Client: My target is an archaeal GxxExxY protein: MWYSFDEIQEKIETVLNQFLTNENELLMIDSNELTISSKFSAYLALEFPEWDVDCEYIRDMTEVKRLKKDGTNVRIIPDIVIHHRLSNDNLMVIEVKKSPPYFLPDQEVKDDLVRLQKMTSDEKYNYHFGLFVLFYIKEKSGKSPILKFFQNSKVF

The starting design is a 94-residue minibinder: SQAVKNVEKVLRKLLELKEEYGPGVKLLFVPQLSEEDPSDWVFAYDEDGENIDIYELPKADGLLEILKKVAKKLGLVVVENEKGIFVVFPEFAN

Predicted starting complex, target first:
């Protein structure tokens, strides 16, 4: 075990404070999620210098990661992973979302939560932690994001 | 039962949210997409429809009937439509 849950929470809070302080303009102008994720990952890399922080990473060397849904395979490409490439050292998987301006549930948010739960419990992936982060945009960009942490029960 | 306790715990979150966000807050219970998940997800929204929190609810048989029972007990209203199952304060049931 590389970090306790408390240590991970403290590291993520540090990253979030730095990101929200320095990159608020991205949220104010409603940048697309890939832009937000890419910038967020840069701050993650500063806080996790011993780790590889990768965006849109395909894990299996010979096959695209898949999640079975309604009898069909769906590609799994997590927004951000923190790991050691070419190893089984899978520290954290992160999904990033913008808060939509409407009250309908975003199916992608539910899919992100399901994916995080599976990636932190399935022995094939075996990430120690998962994080769902939902950033607020425009005039609400100063609000603290919604965070949901996942902890791999097989490790802890 | 444990399912009733679990639902009550989540519905009481809505009572707490009212203090910060006003009585226009609502919970959305989204139907399960995967049988493999041990939990349902509950989305909390403010009056403007912005997501303000997300809760986990262990899956239970007969969830809708349990929701109606517990909501009535807490003075809340269940609104069922094609988007899912909402729980709201009575003045926002339309």
């Amino acid at each position: 075990m590389w970090y306790s849950f408390d240590e991970i929470q403290e590291k993520i809070e540090t990253v979030l404070n730095q990101f929200l302080t320095n990159e608020n303009e991205l949220l104010m102008i409603d940048s697309n999620e890939l832009t937000i994720s890419s910038k967020f990952s840069a701050y993650l890399a500063l806080e996790f210098p011993e780790w590889d922080v990768d965006c849109e990473y395909i894990r299996d060397m010979t096959e695209v990661k898949r999640l079975k849904k309604d009898g069909t395979n769906v590609r799994i490409i997590p927004d951000i992973v923190i790991h050691h490439r070419l190893s089984n050292d899978n520290l954290m998987v992160i999904e990033v979302k913008k808060s939509p301006p409407y009250f309908l549930p975003d199916q992608e948010v539910k899919d992100d939560l399901v994916r995080l739960q599976k990636m932190t419990s399935d022995e094939k992936y075996n990430y120690h932690f998962g994080l769902f982060v939902l950033f607020y945009i425009k005039e609400k960009s100063g609000k603290s994001p919604i965070l949901k942490f996942f902890q791999n029960s097989k490790v802890f | 039962s444990q399912a009733v306790k679990n639902v009550e715990k989540v519905l009481r979150k809505l009572l707490e949210l009212k203090e910060e966000y006003g009585p226009g807050v609502k919970l959305l219970f989204v139907p399960q997409l995967s049988e493999e998940d041990p939990s349902d997800w509950v989305f909390a929204y403010d009056e403007d429809g912005e997501n303000i929190d997300i809760y986990e609810l262990p899956k239970a048989d007969g969830l809708l009937e349990i929701l109606k029972k517990v909501a009535k007990k807490l003075g809340l209203v269940v609104v069922e439509n094609e988007k899912g199952i909402f729980v709201v304060f009575p003045e926002f049931a339309n």

Where do they meet?

Consultant: The binder's W41, F43 and I54 cover a patch spanning a target helix and neighboring strands, including V109, L113, F132 and F150. Around it, the binder's acidic residues pair with the target's K118, K140 and K148. All structures and binding effects here are computed estimates, untested by experiment.

Client: What does E36N do to the starting design?

Consultant: Predicted affinity is about level. The binder's loop glutamate forms a salt bridge with the target's K118, while asparagine finds no steady partner. That bridge therefore seems dispensable. The starting design remains the current lead.

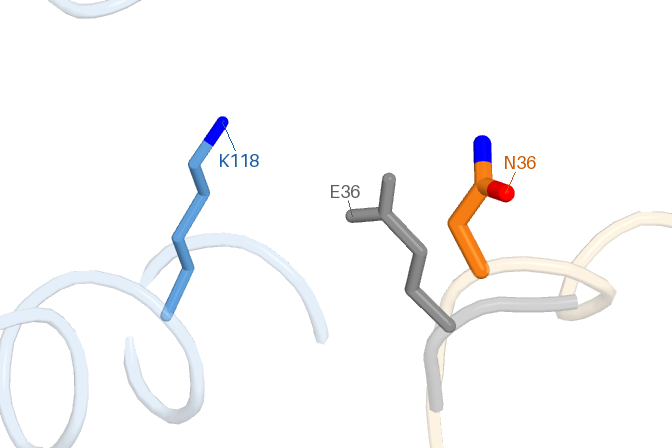
E36N beside the target's K118, with the old side chain gray, the new one orange and target residues blue. Each close-up shows one of several predicted models, with close polar atoms joined by dashes; the discussion ignores those that don't recur across predictions.

Client: How about I52R?

Consultant: Predicted affinity falls. This isoleucine, on the binder's third strand, only grazes the target's Y136, K143 and I146, yet arginine leaves no reliable bound structure. A positive charge near K143 may be unwelcome, or the strand may need its β-branched residue. The lead stays.

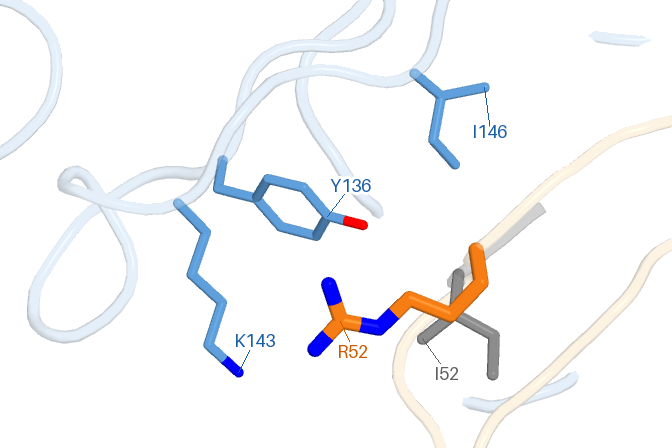
I52R with the target's Y136, K143 and I146.

Client: And L28M/D53Y?

Consultant: The pair lowers predicted affinity and is dropped. In the lead, first-strand L28 rests against the target's P105, and third-strand D53 pairs with its K148. Tyrosine cannot supply that negative charge, a plausible cost, but the variant's placement is uncertain and either substitution could be responsible.

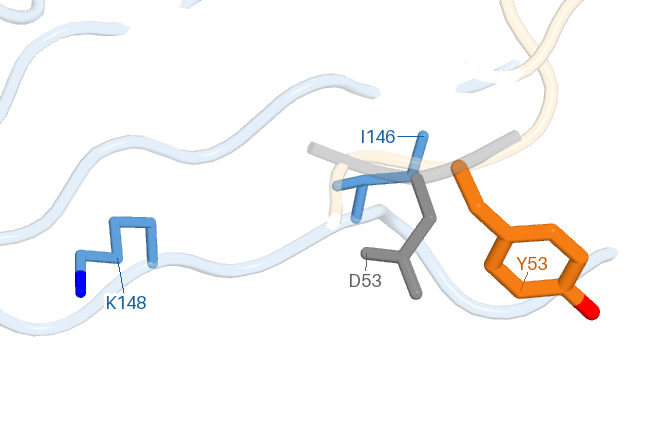
D53Y with the target's I146 and K148.

Client: What happens with D46Y/E50V?

Consultant: Predicted affinity falls, so the lead is unchanged. Both binder loop residues form salt bridges with the target's K140, and E50 also hydrogen-bonds to its S99 and touches Y136. The variant has no dependable binding position. Removing both acids probably leaves K140 poorly matched, though their shares cannot be separated.

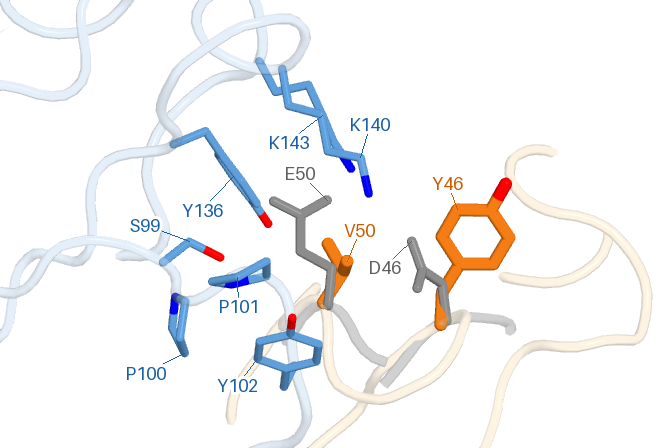
D46Y/E50V among target residues including S99, Y136 and K140.

Client: What does a round with Q32F/N51I give?

Consultant: A rise in predicted affinity, making this the current lead. On the first strand, Q32 has no steady partner, whereas phenylalanine lies against the target's K110. In the loop, isoleucine keeps N51's backbone hydrogen bond to the target's Y136 and its contact with I146, and adds P100 and L134. The binder's E50 also gains a salt bridge to the target's K143. Extra nonpolar contact is a likely explanation, but neither substitution is tested alone.

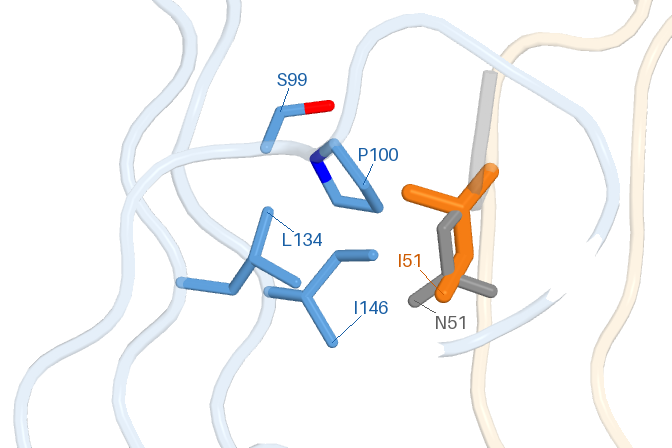
N51I with the target's S99, P100, L134 and I146.

Client: What about P31V?

Consultant: Predicted affinity rises sharply, and this becomes the lead. The first-strand proline only brushes the target's K110, and valine has no steady target contact. Nearby, however, the binder's D37 gains a salt bridge to K110 and its S39 a hydrogen bond to the target's Q117. Binder V30 leaves K110, and E36 approaches the target's like-charged D70. Valine suits a strand and restores the backbone NH that proline lacks, so it may help indirectly by repositioning the following loop.

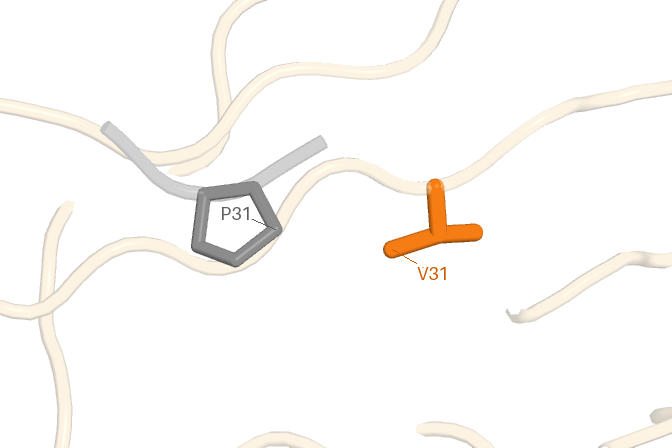
P31V, with the old binder laid onto the new pose and no target residue close enough to draw.

Client: How does F43I/Y45W compare?

Consultant: Predicted affinity holds roughly steady, so we keep the lead. Both sit on the second strand. Isoleucine retains the target's V109 and K110 but loses L113. Tryptophan reaches the target's P101, L104 and D106, where tyrosine only skims L104. Meanwhile, the binder's E50 trades the target's Y136 and its K140 salt bridge for contact with S99 and P100. Gains and losses may simply cancel.

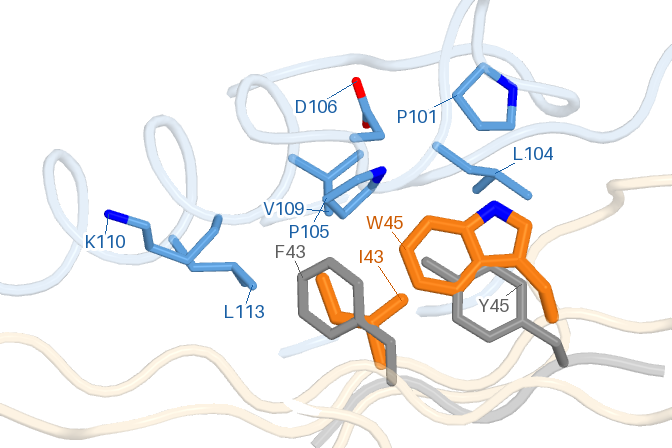
F43I/Y45W with target residues including P101, L104, V109 and L113.

Client: And P38R/D48K?

Consultant: Down goes predicted affinity, and neither is kept. Both are loop positions. Arginine touches the target's Q117 as proline does, but lysine loses D48's salt bridge to the target's K140. The binder's W41 also loses the target's Q117 and V155. Adding positive charge against a lysine-rich site could be the problem, as could losing proline's rigidity.

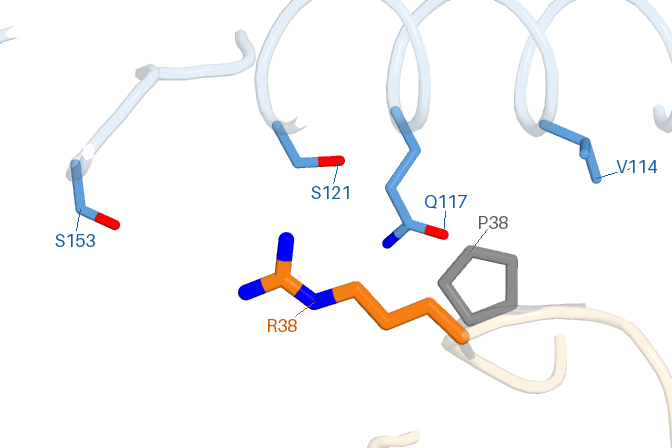
P38R with the target's V114, Q117, S121 and S153.

Client: What is the effect of D37H?

Consultant: Predicted affinity falls steeply. Histidine preserves this loop residue's contact with the target's V114 but loses the salt bridge to K110. The binder's E36 moves away from the target's D70, yet easing that repulsion evidently does not compensate. As a lone substitution, this is good evidence for keeping D37, probably for its charge. The lead stands.

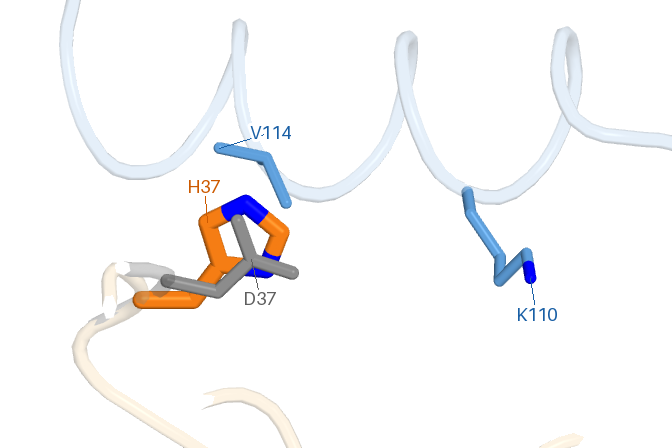
D37H with the target's K110 and V114.

Client: How does Y45M/E56K fare?

Consultant: It brings a large fall in predicted affinity and is set aside. Methionine sits more fully against the target's L104 than Y45 does. On the third strand, lysine gives up E56's contact with the target's V155 and only grazes Q117, while the binder's W41 loses both. The charge reversal may unsettle the area around W41, though methionine could contribute too.

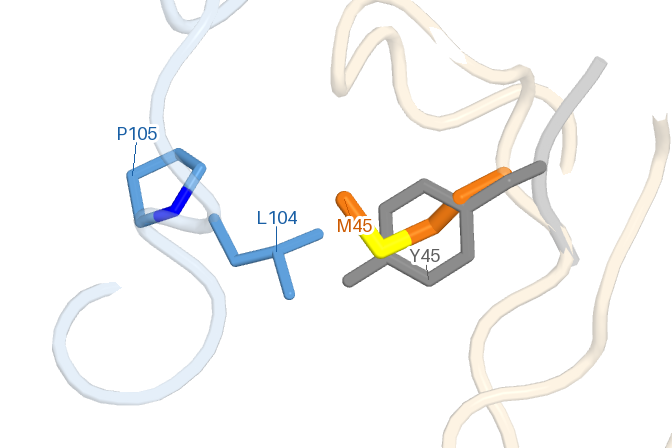
Y45M with the target's L104 and P105.

Client: What about D46E/I52R?

Consultant: Predicted affinity drops far below that of the lead, which we retain. The binder's D46 only skims the target's K140 in this lead, and I52 has its light contacts with Y136, K143 and I146. The variant cannot be placed with confidence. I52R is unfavorable alone, making it the likelier cause, but the longer acid is not cleared.

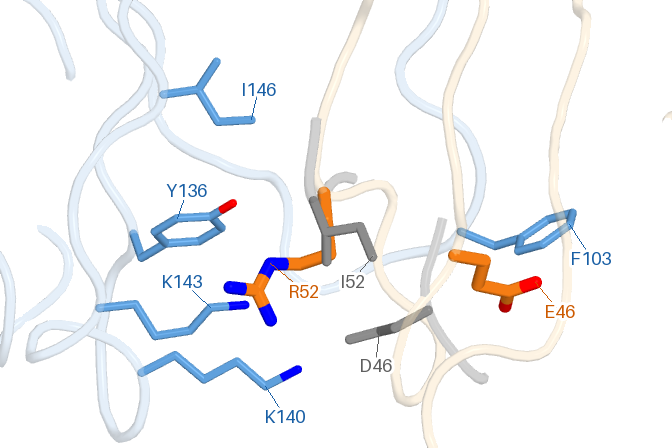
D46E/I52R laid onto the earlier design's pose, with target residues including Y136, K140, K143 and I146.

Client: And L28V/F43I?

Consultant: Predicted affinity rises, giving a new lead. Neither leucine nor valine at 28 steadily touches the target here, and I43 keeps the target's V109 while losing K110 and L113. Elsewhere, the binder's W41 gains a hydrogen bond to the target's Q117, and E36 gains one to the backbone of D70. Both new residues are β-branched and may settle the binder's strands. Since F43I with Y45W makes little difference, I cannot credit it alone.

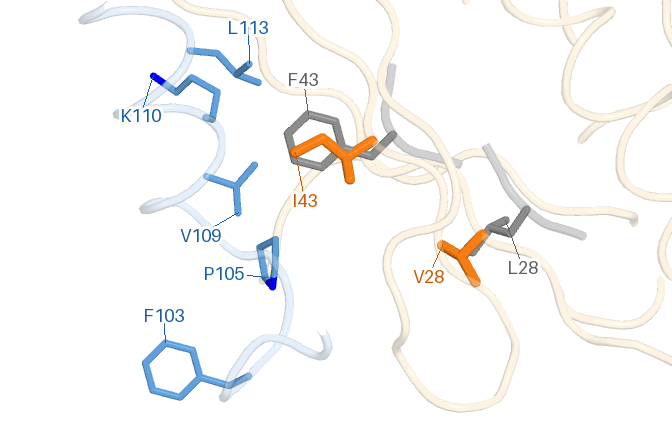
L28V/F43I with target residues including P105, V109, K110 and L113.

Client: What does D37I/E56I do?

Consultant: Predicted affinity falls heavily, and the lead is unchanged. I37 touches the target's V114 and Q117 but cannot form the salt bridge with K110. I56 loses the target's V155, and the binder's E36 parts from D70. This fits D37H, suggesting that nonpolar contact cannot replace the charge, although E56I may share the blame.

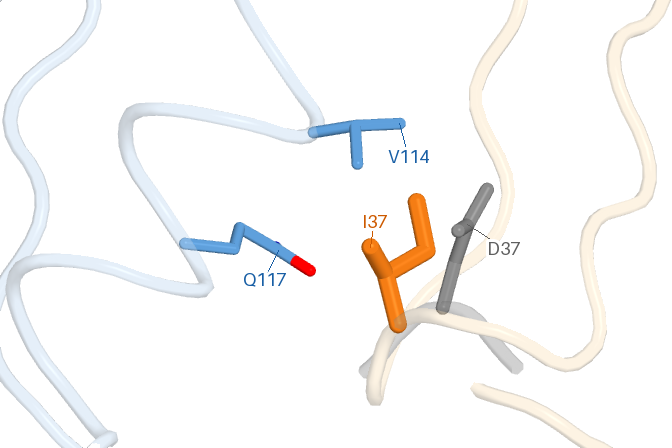
D37I with the target's V114 and Q117, the old binder laid onto the new pose.

Client: How about P38R/W41M?

Consultant: The fall in predicted affinity is large, so both are discarded. In the lead, P38 lies against the target's Q117 and K118. Second-strand W41 spans its K110, L113, F150 and V155 and hydrogen-bonds to Q117. No reliable complex emerges for the variant. Methionine lacks tryptophan's broad ring and NH, a likely loss, but P38R also appears in an earlier unfavorable pair.

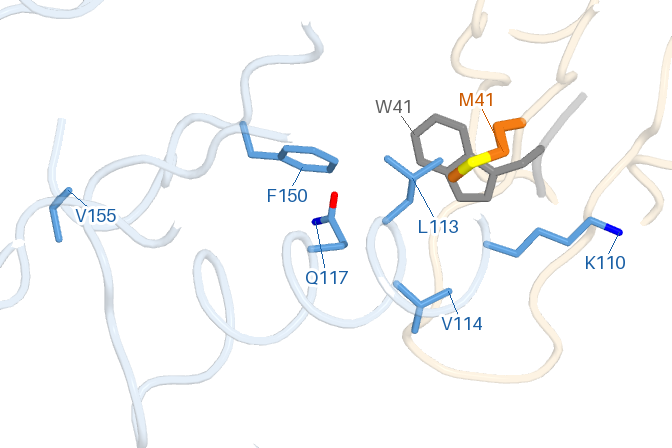
W41M with the target's K110, L113, V114, Q117, F150 and V155.

Client: And W41P/I54L?

Consultant: Predicted affinity falls a long way, and the lead stays. Proline reaches only the target's L113 and V114, losing tryptophan's wider coverage and hydrogen bond. On the third strand, leucine keeps the target's L113 and F132 and adds I146, but loses I54's backbone hydrogen bond to K148. The binder's S39 also lets go of the target's Q117. Proline may distort the second strand, though the pair prevents assigning the loss.

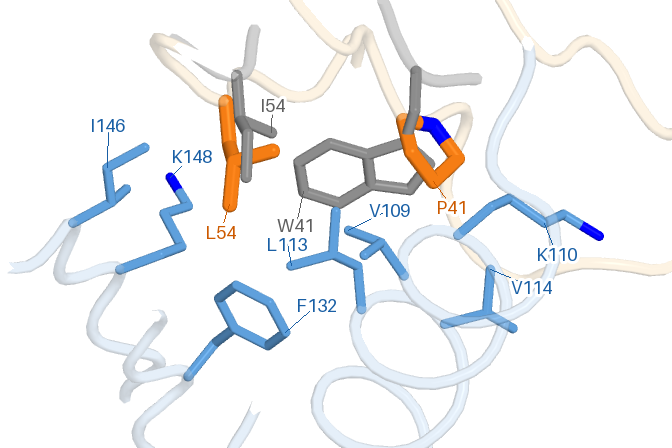
W41P/I54L with target residues including L113, V114, F132 and K148.

Client: Which design comes out best overall?

Consultant: The one carrying L28V/P31V/Q32F/F43I/N51I, with a confidently modeled interface and predicted affinity far above the start: SQAVKNVEKVLRKLLELKEEYGPGVKLVFVVFLSEEDPSDWVIAYDEDGEIIDIYELPKADGLLEILKKVAKKLGLVVVENEKGIFVVFPEFAN

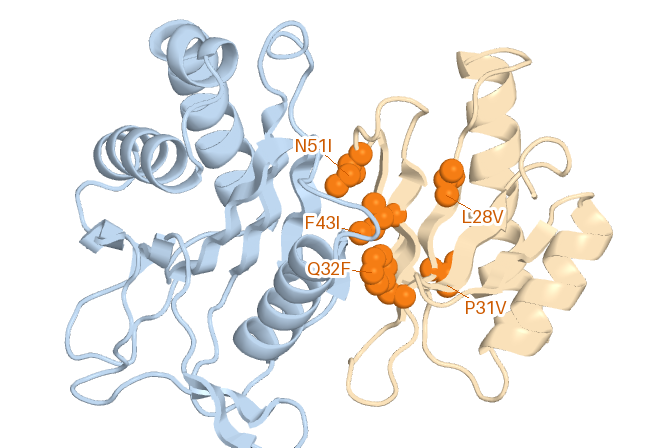
The final complex, with the target pale blue, the binder pale orange and side chains that differ from the start as orange spheres.

Client: So what does this target want from a binder?

Consultant: The predictions favor a nonpolar center with an acidic rim. The binder's W41 supplies a broad ring over the target's L113, F150 and V155 and a hydrogen bond to Q117. I51 and I54 combine nonpolar contact with backbone hydrogen bonds, while F32 covers the target's P105 and K110. Around them, the binder's D37 pairs with the target's K110, D46 and D48 with K140, and D53 with K148.

Single substitutions most clearly support an acid at 37, valine over proline at 31, and isoleucine over arginine at 52, the latter two despite little direct contact. The other preferences rest on paired substitutions and modeled contacts. Position 36 tolerates asparagine in the starting design, and 43 can be aromatic or branched. The predictions argue against replacing W41, removing the acids that face target lysines, or adding positive charge along this face.